Recognition of a Salinisphaera DUF427 protein by a helical minibinder

The target was a DUF427 domain-containing protein from an unclassified Salinisphaera, and the sequence used may represent one domain of it. Its binding site combined strands and loops and was rich in aromatic side chains and prolines, with charged residues among them. Structures and effects on binding alike were computational judgments about a modelled interface, and none was measured.

Target sequence: MPDAELQVDQTLTDTGRITLSPIAAVIHVQCGGEAIARSEQALELRETGYPPVIYVPIADVQPGVLGHNPATSHCPFKGDARYYDVTVGEQALPNAAWHYPDPRPELAAIANCVAFYPDPIVIWRE

Starting binder, 68 residues: GLMPWERILFAAAELYEEWRRRGVFPEAELRRRLRALEEIEPEIRSADPPAQALHEQQLRRYREALAQ

Predicted complex (target, then binder):
């Protein structure tokens, strides 16, 4: 392989406030030792003043984990967020995940992705 | 741009890191910033998850620092 540093972190979007980039690693999402997701296609969203957020394709989340939740919120820079409850093993975590199904156009890449609140959910890279 | 409540939130986060680095937590400033963090709670409730998470972290840090 060529030098990985020359091929890593190709920014998809940079609005000044927000950058969105692929993660060159396998991302694991777990709670209590139970798998929630495993993805080679995760994205990192960085937003001024906030810690980075990992977005995982919904297709990579285990079936039955994401449950409907009527809660919503709005970010003028990302769009309207929808929330999910997370159920895995014996853990039931209300409002533990969110998704922008119709994000602002510059963030189209997260339209089919979900993010998770950490603790007790653990997100780590292989 | 920043939302007005984000200025309060980010200032509190930045000041805490500065105080932590210096090893000095000024009680009057801690109390003033904690009050400001509490006053933005209504805006935070309707903000998206990253804002809610950062606000929760700062509330914990400030309350813990004042308890010492």
């Amino acid at each position: 392989m060529p030098d990985a540093e020359l091929q890593v972190d190709q920014t998809l979007t940079d609005t000044g406030r927000i950058t969105l980039s692929p993660i060159a690693a396998v991302i694991h999402v777990q709670c209590g030792g139970e798998a929630i997701a495993r993805s080679e296609q995760a994205l990192e969203l960085r937003e001024t003043g906030y810690p980075p957020v990992i977005y995982v394709p919904i297709a990579d989340v285990q079936p039955g984990v994401l449950g409907h939740n009527p809660a919503t919120s709005h970010c003028p820079f990302k769009g309207d967020a929808r929330y999910y409850d997370v159920t895995v093993g014996e853990q039931a975590l209300p409002n533990a995940a969110w998704h922008y199904p119709d994000p602002r156009p510059e963030l189209a890449a997260i339209a089919n992705c979900v993010a998770f609140y950490p603790d007790p959910i653990v997100i780590w890279r292989e | 741009g920043l939302m007005p409540w984000e200025r309060i939130l980010f200032a509190a986060a930045e000041l805490y890191e500065e105080w932590r680095r210096r090893g000095v937590f000024p009680e009057a400033e801690l109390r003033r910033r904690l009050r400001a963090l509490e006053e933005i709670e209504p805006e935070i409730r309707s903000a998206d998850p990253p804002a809610q998470a950062l606000h929760e972290q700062q509330l914990r840090r400030y309350r813990e620092a004042l308890a010492q």

In the starting model, the binder's Met3 rested on target Pro76 and Phe77. In its first helix, Glu6 paired with target Arg17 and hydrogen-bonded to Tyr50, while Phe10 covered target Thr48, Gly49 and Tyr50. Binder Asp48, in a loop, formed a salt bridge with target Lys78 and a hydrogen bond with Tyr100. Residues 49 to 54, at the start of the binder's third helix, met target Tyr50, Tyr83, Trp98 and Tyr117. Each mutant was made from the working design, the best binder up to that point, and compared with it.

1. The predicted verdict on Leu2 to Val, Met3 to Arg, Ala47 to Asn and Leu54 to Glu was greatly reduced binding. The mutant could not be placed reliably on the target. Leu2 and Ala47 had made only glancing contacts, but Met3 had lain against target Pro76 and Phe77, and Leu54 against target Tyr50. Putting charges on both nonpolar patches was a plausible cause, although no mutation was tested separately.

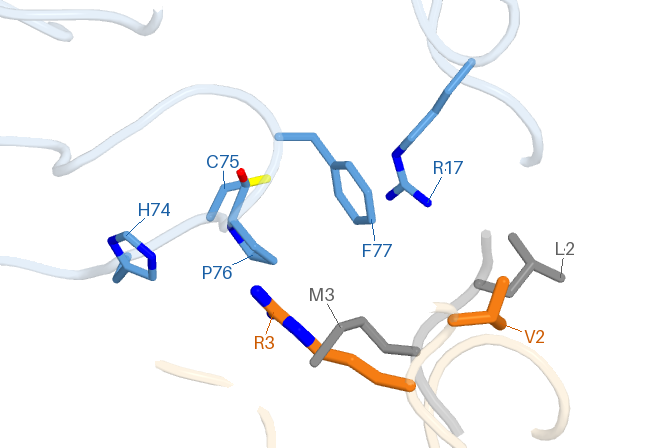
Met3 to Arg and Leu2 to Val, overlaid on the earlier pose near target Arg17, Pro76 and Phe77, with old side chains gray, new ones orange and target residues blue. These views use one predicted model apiece and draw its polar contacts as dashes; the text goes by what most predictions agree on, which may be fewer bonds.

2. The model suggested that Leu15 to Lys left affinity higher than before. Neither side chain at this first-helix position made steady contact with the target, and binder Gln52 lost its hydrogen bond to target Tyr117, so the contacts did not explain the gain. Lys15 entered the working design.

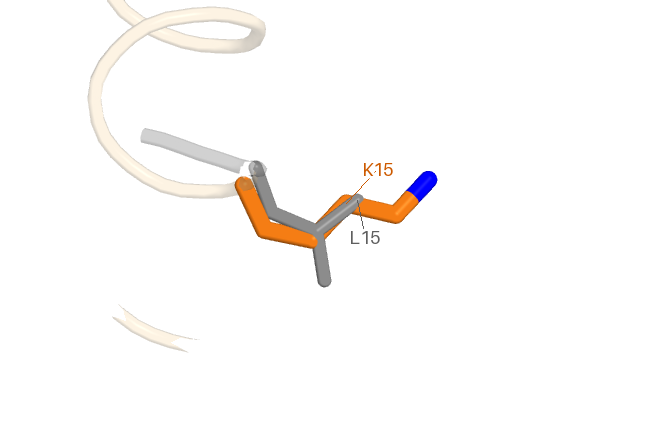
Leu15 to Lys, with no target residue close enough to be drawn.

3. With Glu56 to Asp, the binder was predicted to underperform the working design. The mutation kept the negative charge and shortened a third-helix side chain that had no lasting target contact before or after. The interface offered no explanation, and Glu56 stayed.

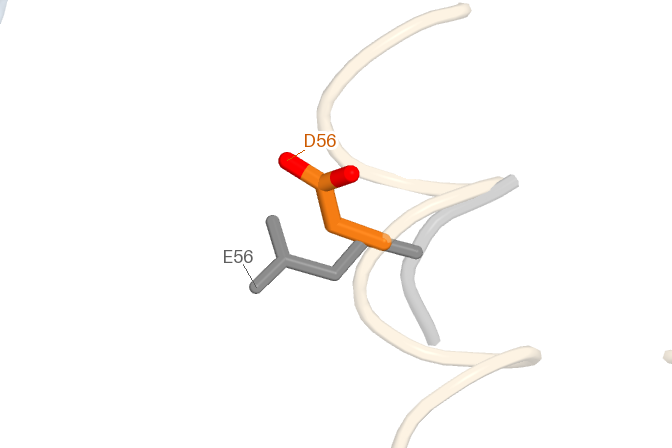
Glu56 to Asp, with no target residue within drawing range.

4. The binder bearing Gln52 to Ile was expected to engage the target far less tightly than the working design did. No dependable pose emerged, although Gln52 had only brushed target Ser73, Tyr83 and Tyr117. All three carry hydroxyl groups, which may suit a flexible, neutral amide better than a branched hydrocarbon. Such light contacts did not fully account for so large a loss.

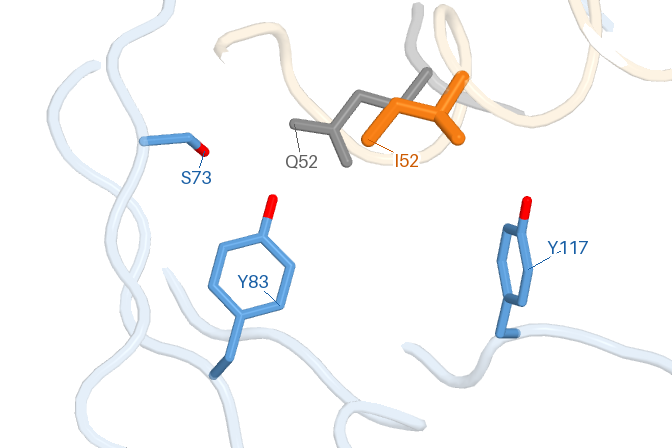
Gln52 to Ile beside target Ser73, Tyr83 and Tyr117.

5. For Glu6 to Ser, Ala47 to Leu, Pro49 to Leu and Ala51 to Gly, the computed verdict was sharply reduced binding. The arrangement of the complex became uncertain. Serine could not reproduce the salt bridge from Glu6 to target Arg17. Leucine replaced a proline ring that had nestled among target Tyr83, Trp98 and Tyr117, and glycine removed the methyl group that Ala51 had set against target Tyr50. Any of these, or the added bulk at position 47, could have contributed.

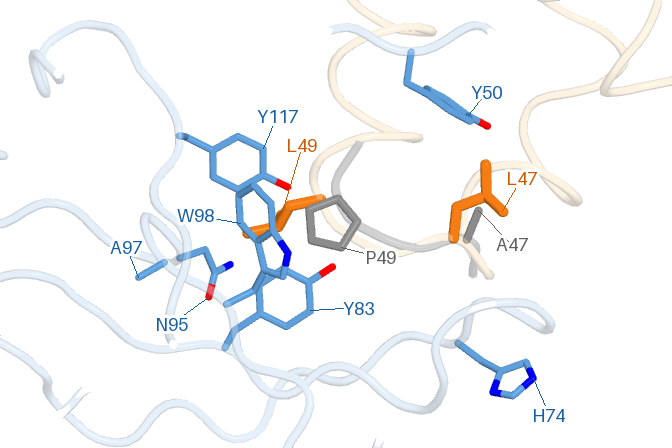
Pro49 to Leu and Ala47 to Leu, overlaid on the earlier pose near target His74, Tyr83, Trp98 and Tyr117.

6. The model indicated that Gln52 to Asp with Leu54 to Lys left affinity much lower than before. It found no convincing way to seat the mutant. Position 54 had now received a charge of each sign, both times in a mutant that fared badly, consistent with target Tyr50 preferring a nonpolar neighbor. The loss of Gln52, however, might have been enough by itself.

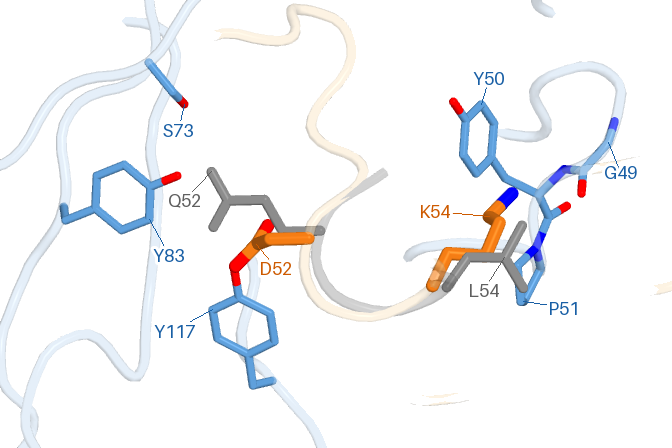
Leu54 to Lys and Gln52 to Asp, overlaid on the earlier pose near target Tyr50, Pro51, Tyr83 and Tyr117.

7. Carrying Ala51 to Leu and Ala53 to Gly, the binder fell far short of the working design in the prediction. Its position on the target was unresolved. The two alanines had lain against target Tyr50 and Tyr117, respectively. Leucine may have crowded the first ring, while glycine withdrew a side chain from the second and may have loosened the helix.

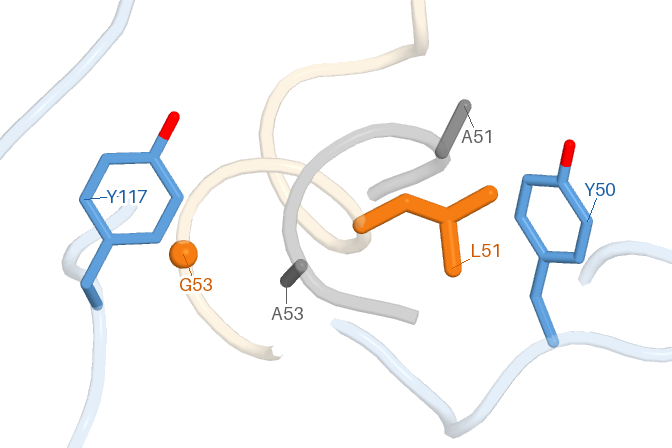
Ala51 to Leu and Ala53 to Gly beside target Tyr50 and Tyr117.

8. The binder bearing Glu6 to Tyr, Phe10 to Leu, Ala47 to Ser and Ala51 to Met was predicted to hold the target much less tightly than the working design did. No trustworthy complex was obtained. Glu6, Phe10 and Ala51 had all touched target Tyr50, so its surroundings changed in three places at once, and target Arg17 lost its acidic partner. The individual effects could not be separated.

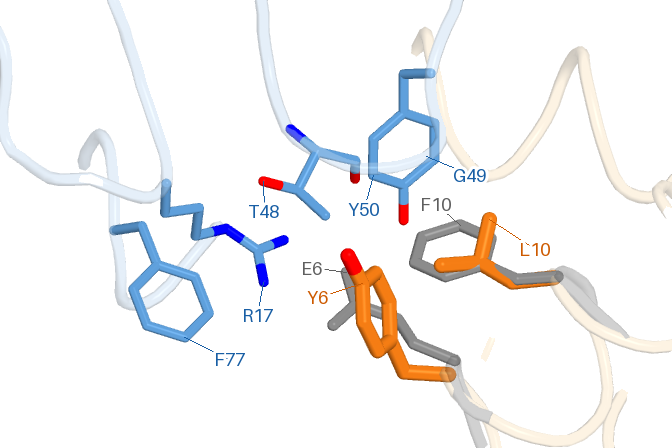
Glu6 to Tyr and Phe10 to Leu, overlaid on the earlier pose near target Arg17, Thr48, Gly49 and Tyr50.

9. The modelled verdict on Met3 to Pro with Arg33 to Ala was reduced binding. Proline did not maintain the contact of methionine with target Pro76 and Phe77, and binder Gly1 lost its backbone hydrogen bond to target Arg17. Position 33, in the second helix, had no steady target contact in either form. The lost nonpolar packing was therefore the more evident explanation, though it was not isolated.

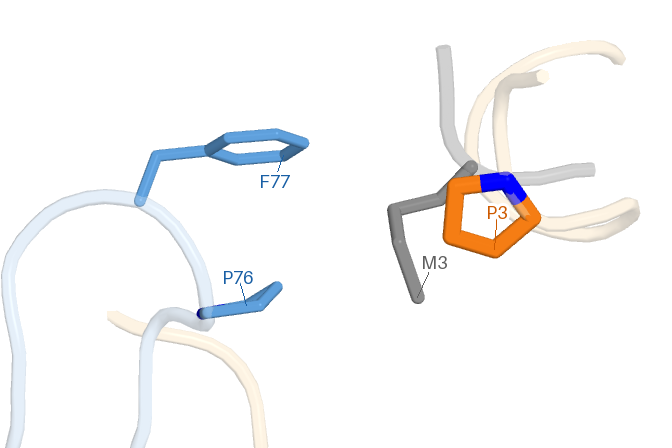
Met3 to Pro beside target Pro76 and Phe77.

10. According to the model, Asp48 to Ser, Pro49 to Arg, Ala51 to Thr and Gln52 to Glu left affinity far below its previous level. The mutant had no well-defined binding position. Asp48 had paired with target Lys78, hydrogen-bonded to Tyr100 and lain against Cys75, and serine lacked its charge and reach. A long cation also replaced the compact Pro49 among the target's aromatic rings. With the two other mutations, this probably disturbed the whole junction of loop and helix.

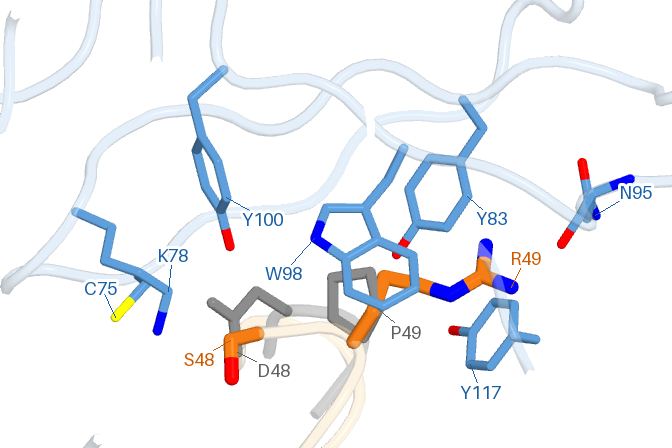
Pro49 to Arg and Asp48 to Ser, overlaid on the earlier pose near target Lys78, Tyr83, Trp98 and Tyr100.

11. With Glu6 to Tyr and Gln52 to Met, the binder was computed to underperform the working design by a wide margin. Its placement was again unreliable. Tyrosine offered no negative charge to target Arg17, and methionine no amide to the target hydroxyls around position 52. Every mutant lacking Glu6 had fared badly, but each had carried other mutations too.

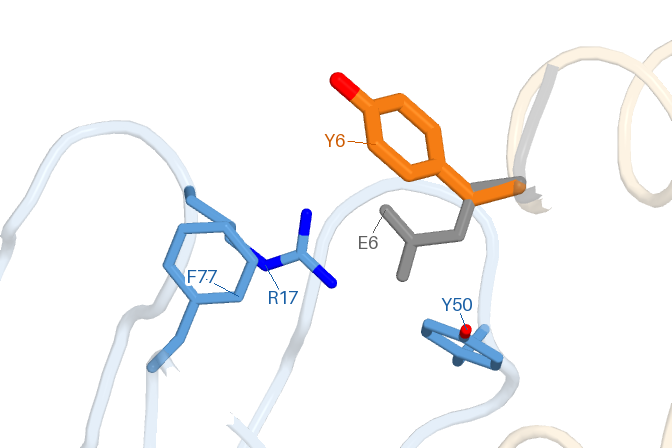
Glu6 to Tyr, overlaid on the earlier pose near target Arg17, Tyr50 and Phe77.

12. The binder bearing Met3 to Leu and Ala53 to Val was predicted to engage the target more tightly than the working design did. Leucine preserved the packing on target Pro76 and Phe77, and valine presented a larger nonpolar surface to target Tyr117. Binder Gln52 regained its hydrogen bond to that tyrosine, while Gly1 lost its bond to target Arg17, which was evidently dispensable. A closer hydrophobic fit at either position could explain the gain, and both mutations were carried forward.

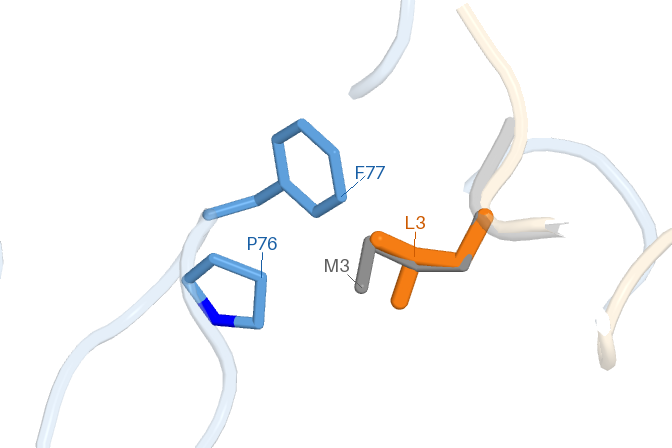
Met3 to Leu beside target Pro76 and Phe77.

13. The computed verdict on Trp5 to Leu with Phe10 to Leu was weaker binding. Position 5 lost its faint contact with target Tyr50. Leu10 still reached target Gly49 and Tyr50 but no longer Thr48, suggesting that the broad phenyl ring covered this loop better. Binder Gln52 gained a hydrogen bond to target Tyr83 and Leu54 a contact with target Pro51, while the unfavorable proximity to target Glu47 shifted from binder Glu6 to Asp48. Both aromatic residues were retained.

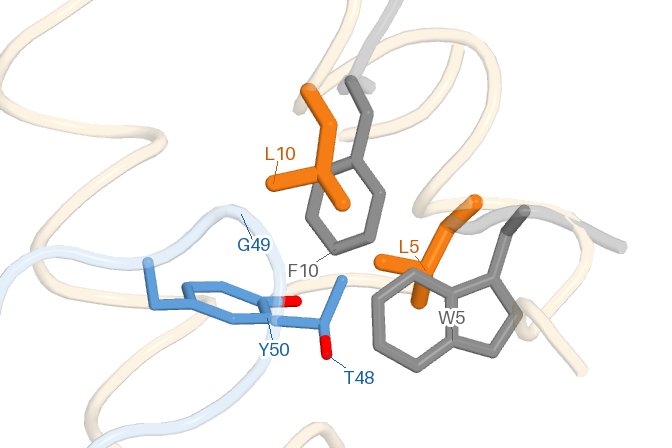
Phe10 to Leu and Trp5 to Leu beside target Thr48, Gly49 and Tyr50.

14. The model suggested that Glu56 to Asp, made in the current working design, left affinity about where it was. Position 56 again had no steady target contact, although binder Gln52 gained a hydrogen bond to target Tyr83. The penalty seen in mutant 3 thus did not recur in this background. The working design was unchanged.

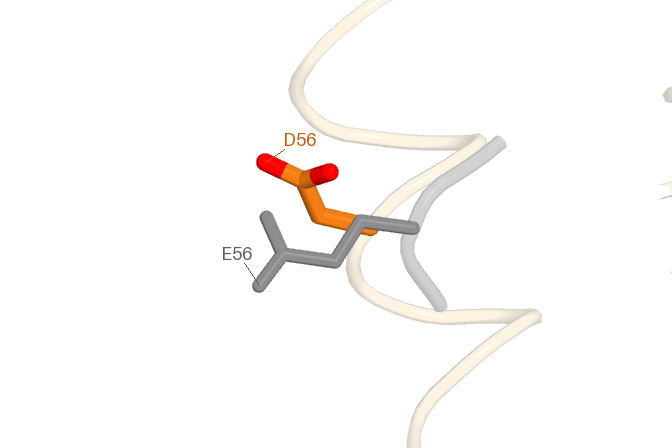
Glu56 to Asp, with no target residue near enough to be shown.

15. With Glu18 to Arg, Leu54 to Phe, His55 to Tyr and Glu56 to Asp, the binder was predicted to outperform the working design. Phe54 kept the contact with target Tyr50 and extended it to Pro51, as suits an aromatic face, which packs well against proline. Binder Pro50 shifted its packing from target Tyr50 to target Val53. Asp56 just grazed target Tyr117, while positions 18 and 55 made no steady contact. Phe54 offered the clearest rationale, but the gain belonged to the set, and all four mutations were adopted.

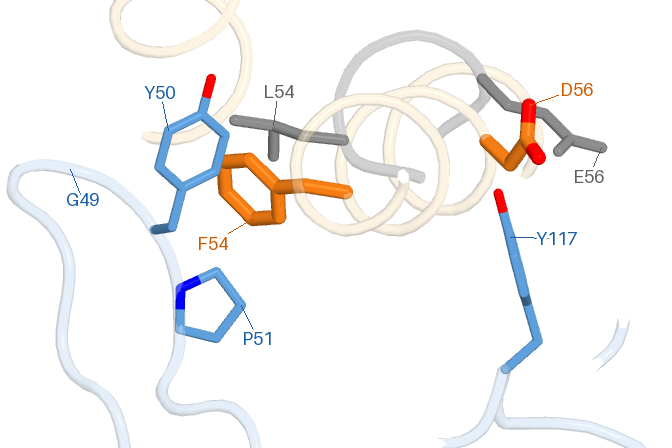
Leu54 to Phe and Glu56 to Asp beside target Gly49, Tyr50, Pro51 and Tyr117.

16. The binder bearing Trp5 to Tyr and Arg61 to Lys was expected to engage the target more tightly than the working design did. Like tryptophan, Tyr5 only skimmed target Tyr50, and position 61 in the third helix had no lasting contact with either side chain. The only new interaction brought binder Asp48 near the like charge of target Glu47, so the contacts left the gain unexplained. Both mutations were kept.

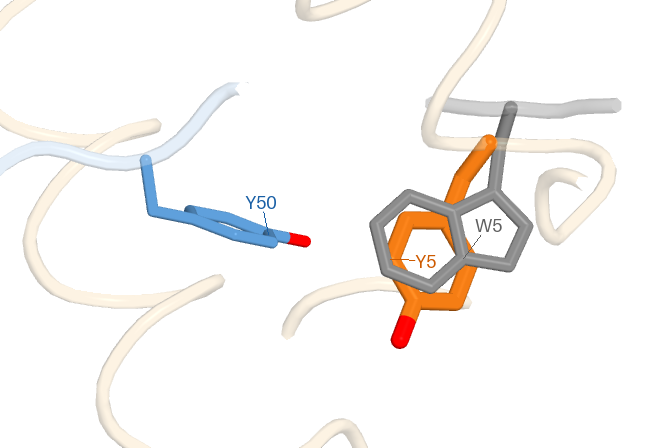
Trp5 to Tyr beside target Tyr50.

Mutant 16 was the best design overall, with a confidently modelled interface and far better predicted binding than the starting binder. It differed from the start by Leu3, Tyr5, Lys15, Arg18, Val53, Phe54, Tyr55, Asp56 and Lys61.

Final binder: GLLPYERILFAAAEKYERWRRRGVFPEAELRRRLRALEEIEPEIRSADPPAQVFYDQQLRKYREALAQ

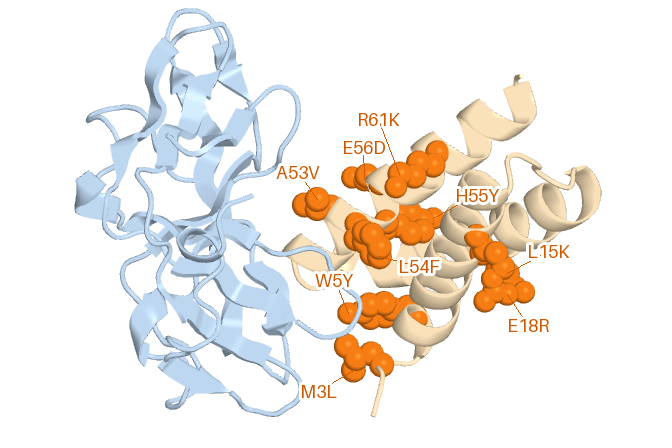
The whole final complex, with the target pale blue, the binder pale orange and side chains that differ from the start as orange spheres.

The predictions favored nonpolar side chains fitted to the target's rings. Binder Leu3 lay on target Pro76 and Phe77, Phe10 covered the target loop from Thr48 to Tyr50, and Phe54 spanned target Tyr50 and Pro51. Compact residues opened the third helix: Pro49 against target Ala81, Tyr83 and Trp98, Pro50 against target Val53 and Trp98, and Ala51 against target Tyr50. The binder's own Val53 met target Trp98, Tyr117 and Pro118.

The favored polar residues were acids at binder positions 6 and 48, paired with target Arg17 and Lys78 despite the nearby Glu47, and a neutral amide at 52, finally bonded to target Tyr83. Binder Arg60, never mutated, also formed a salt bridge with target Asp119 in the final model.

The predictions argued most directly against replacing Gln52, where a single mutation caused a large loss. On evidence from combined mutations, they also disfavored removing either acid or Pro49, placing charge at 3 or 54, proline at 3, glycine at 53 or leucine at 10, and making Ala51 either larger or smaller.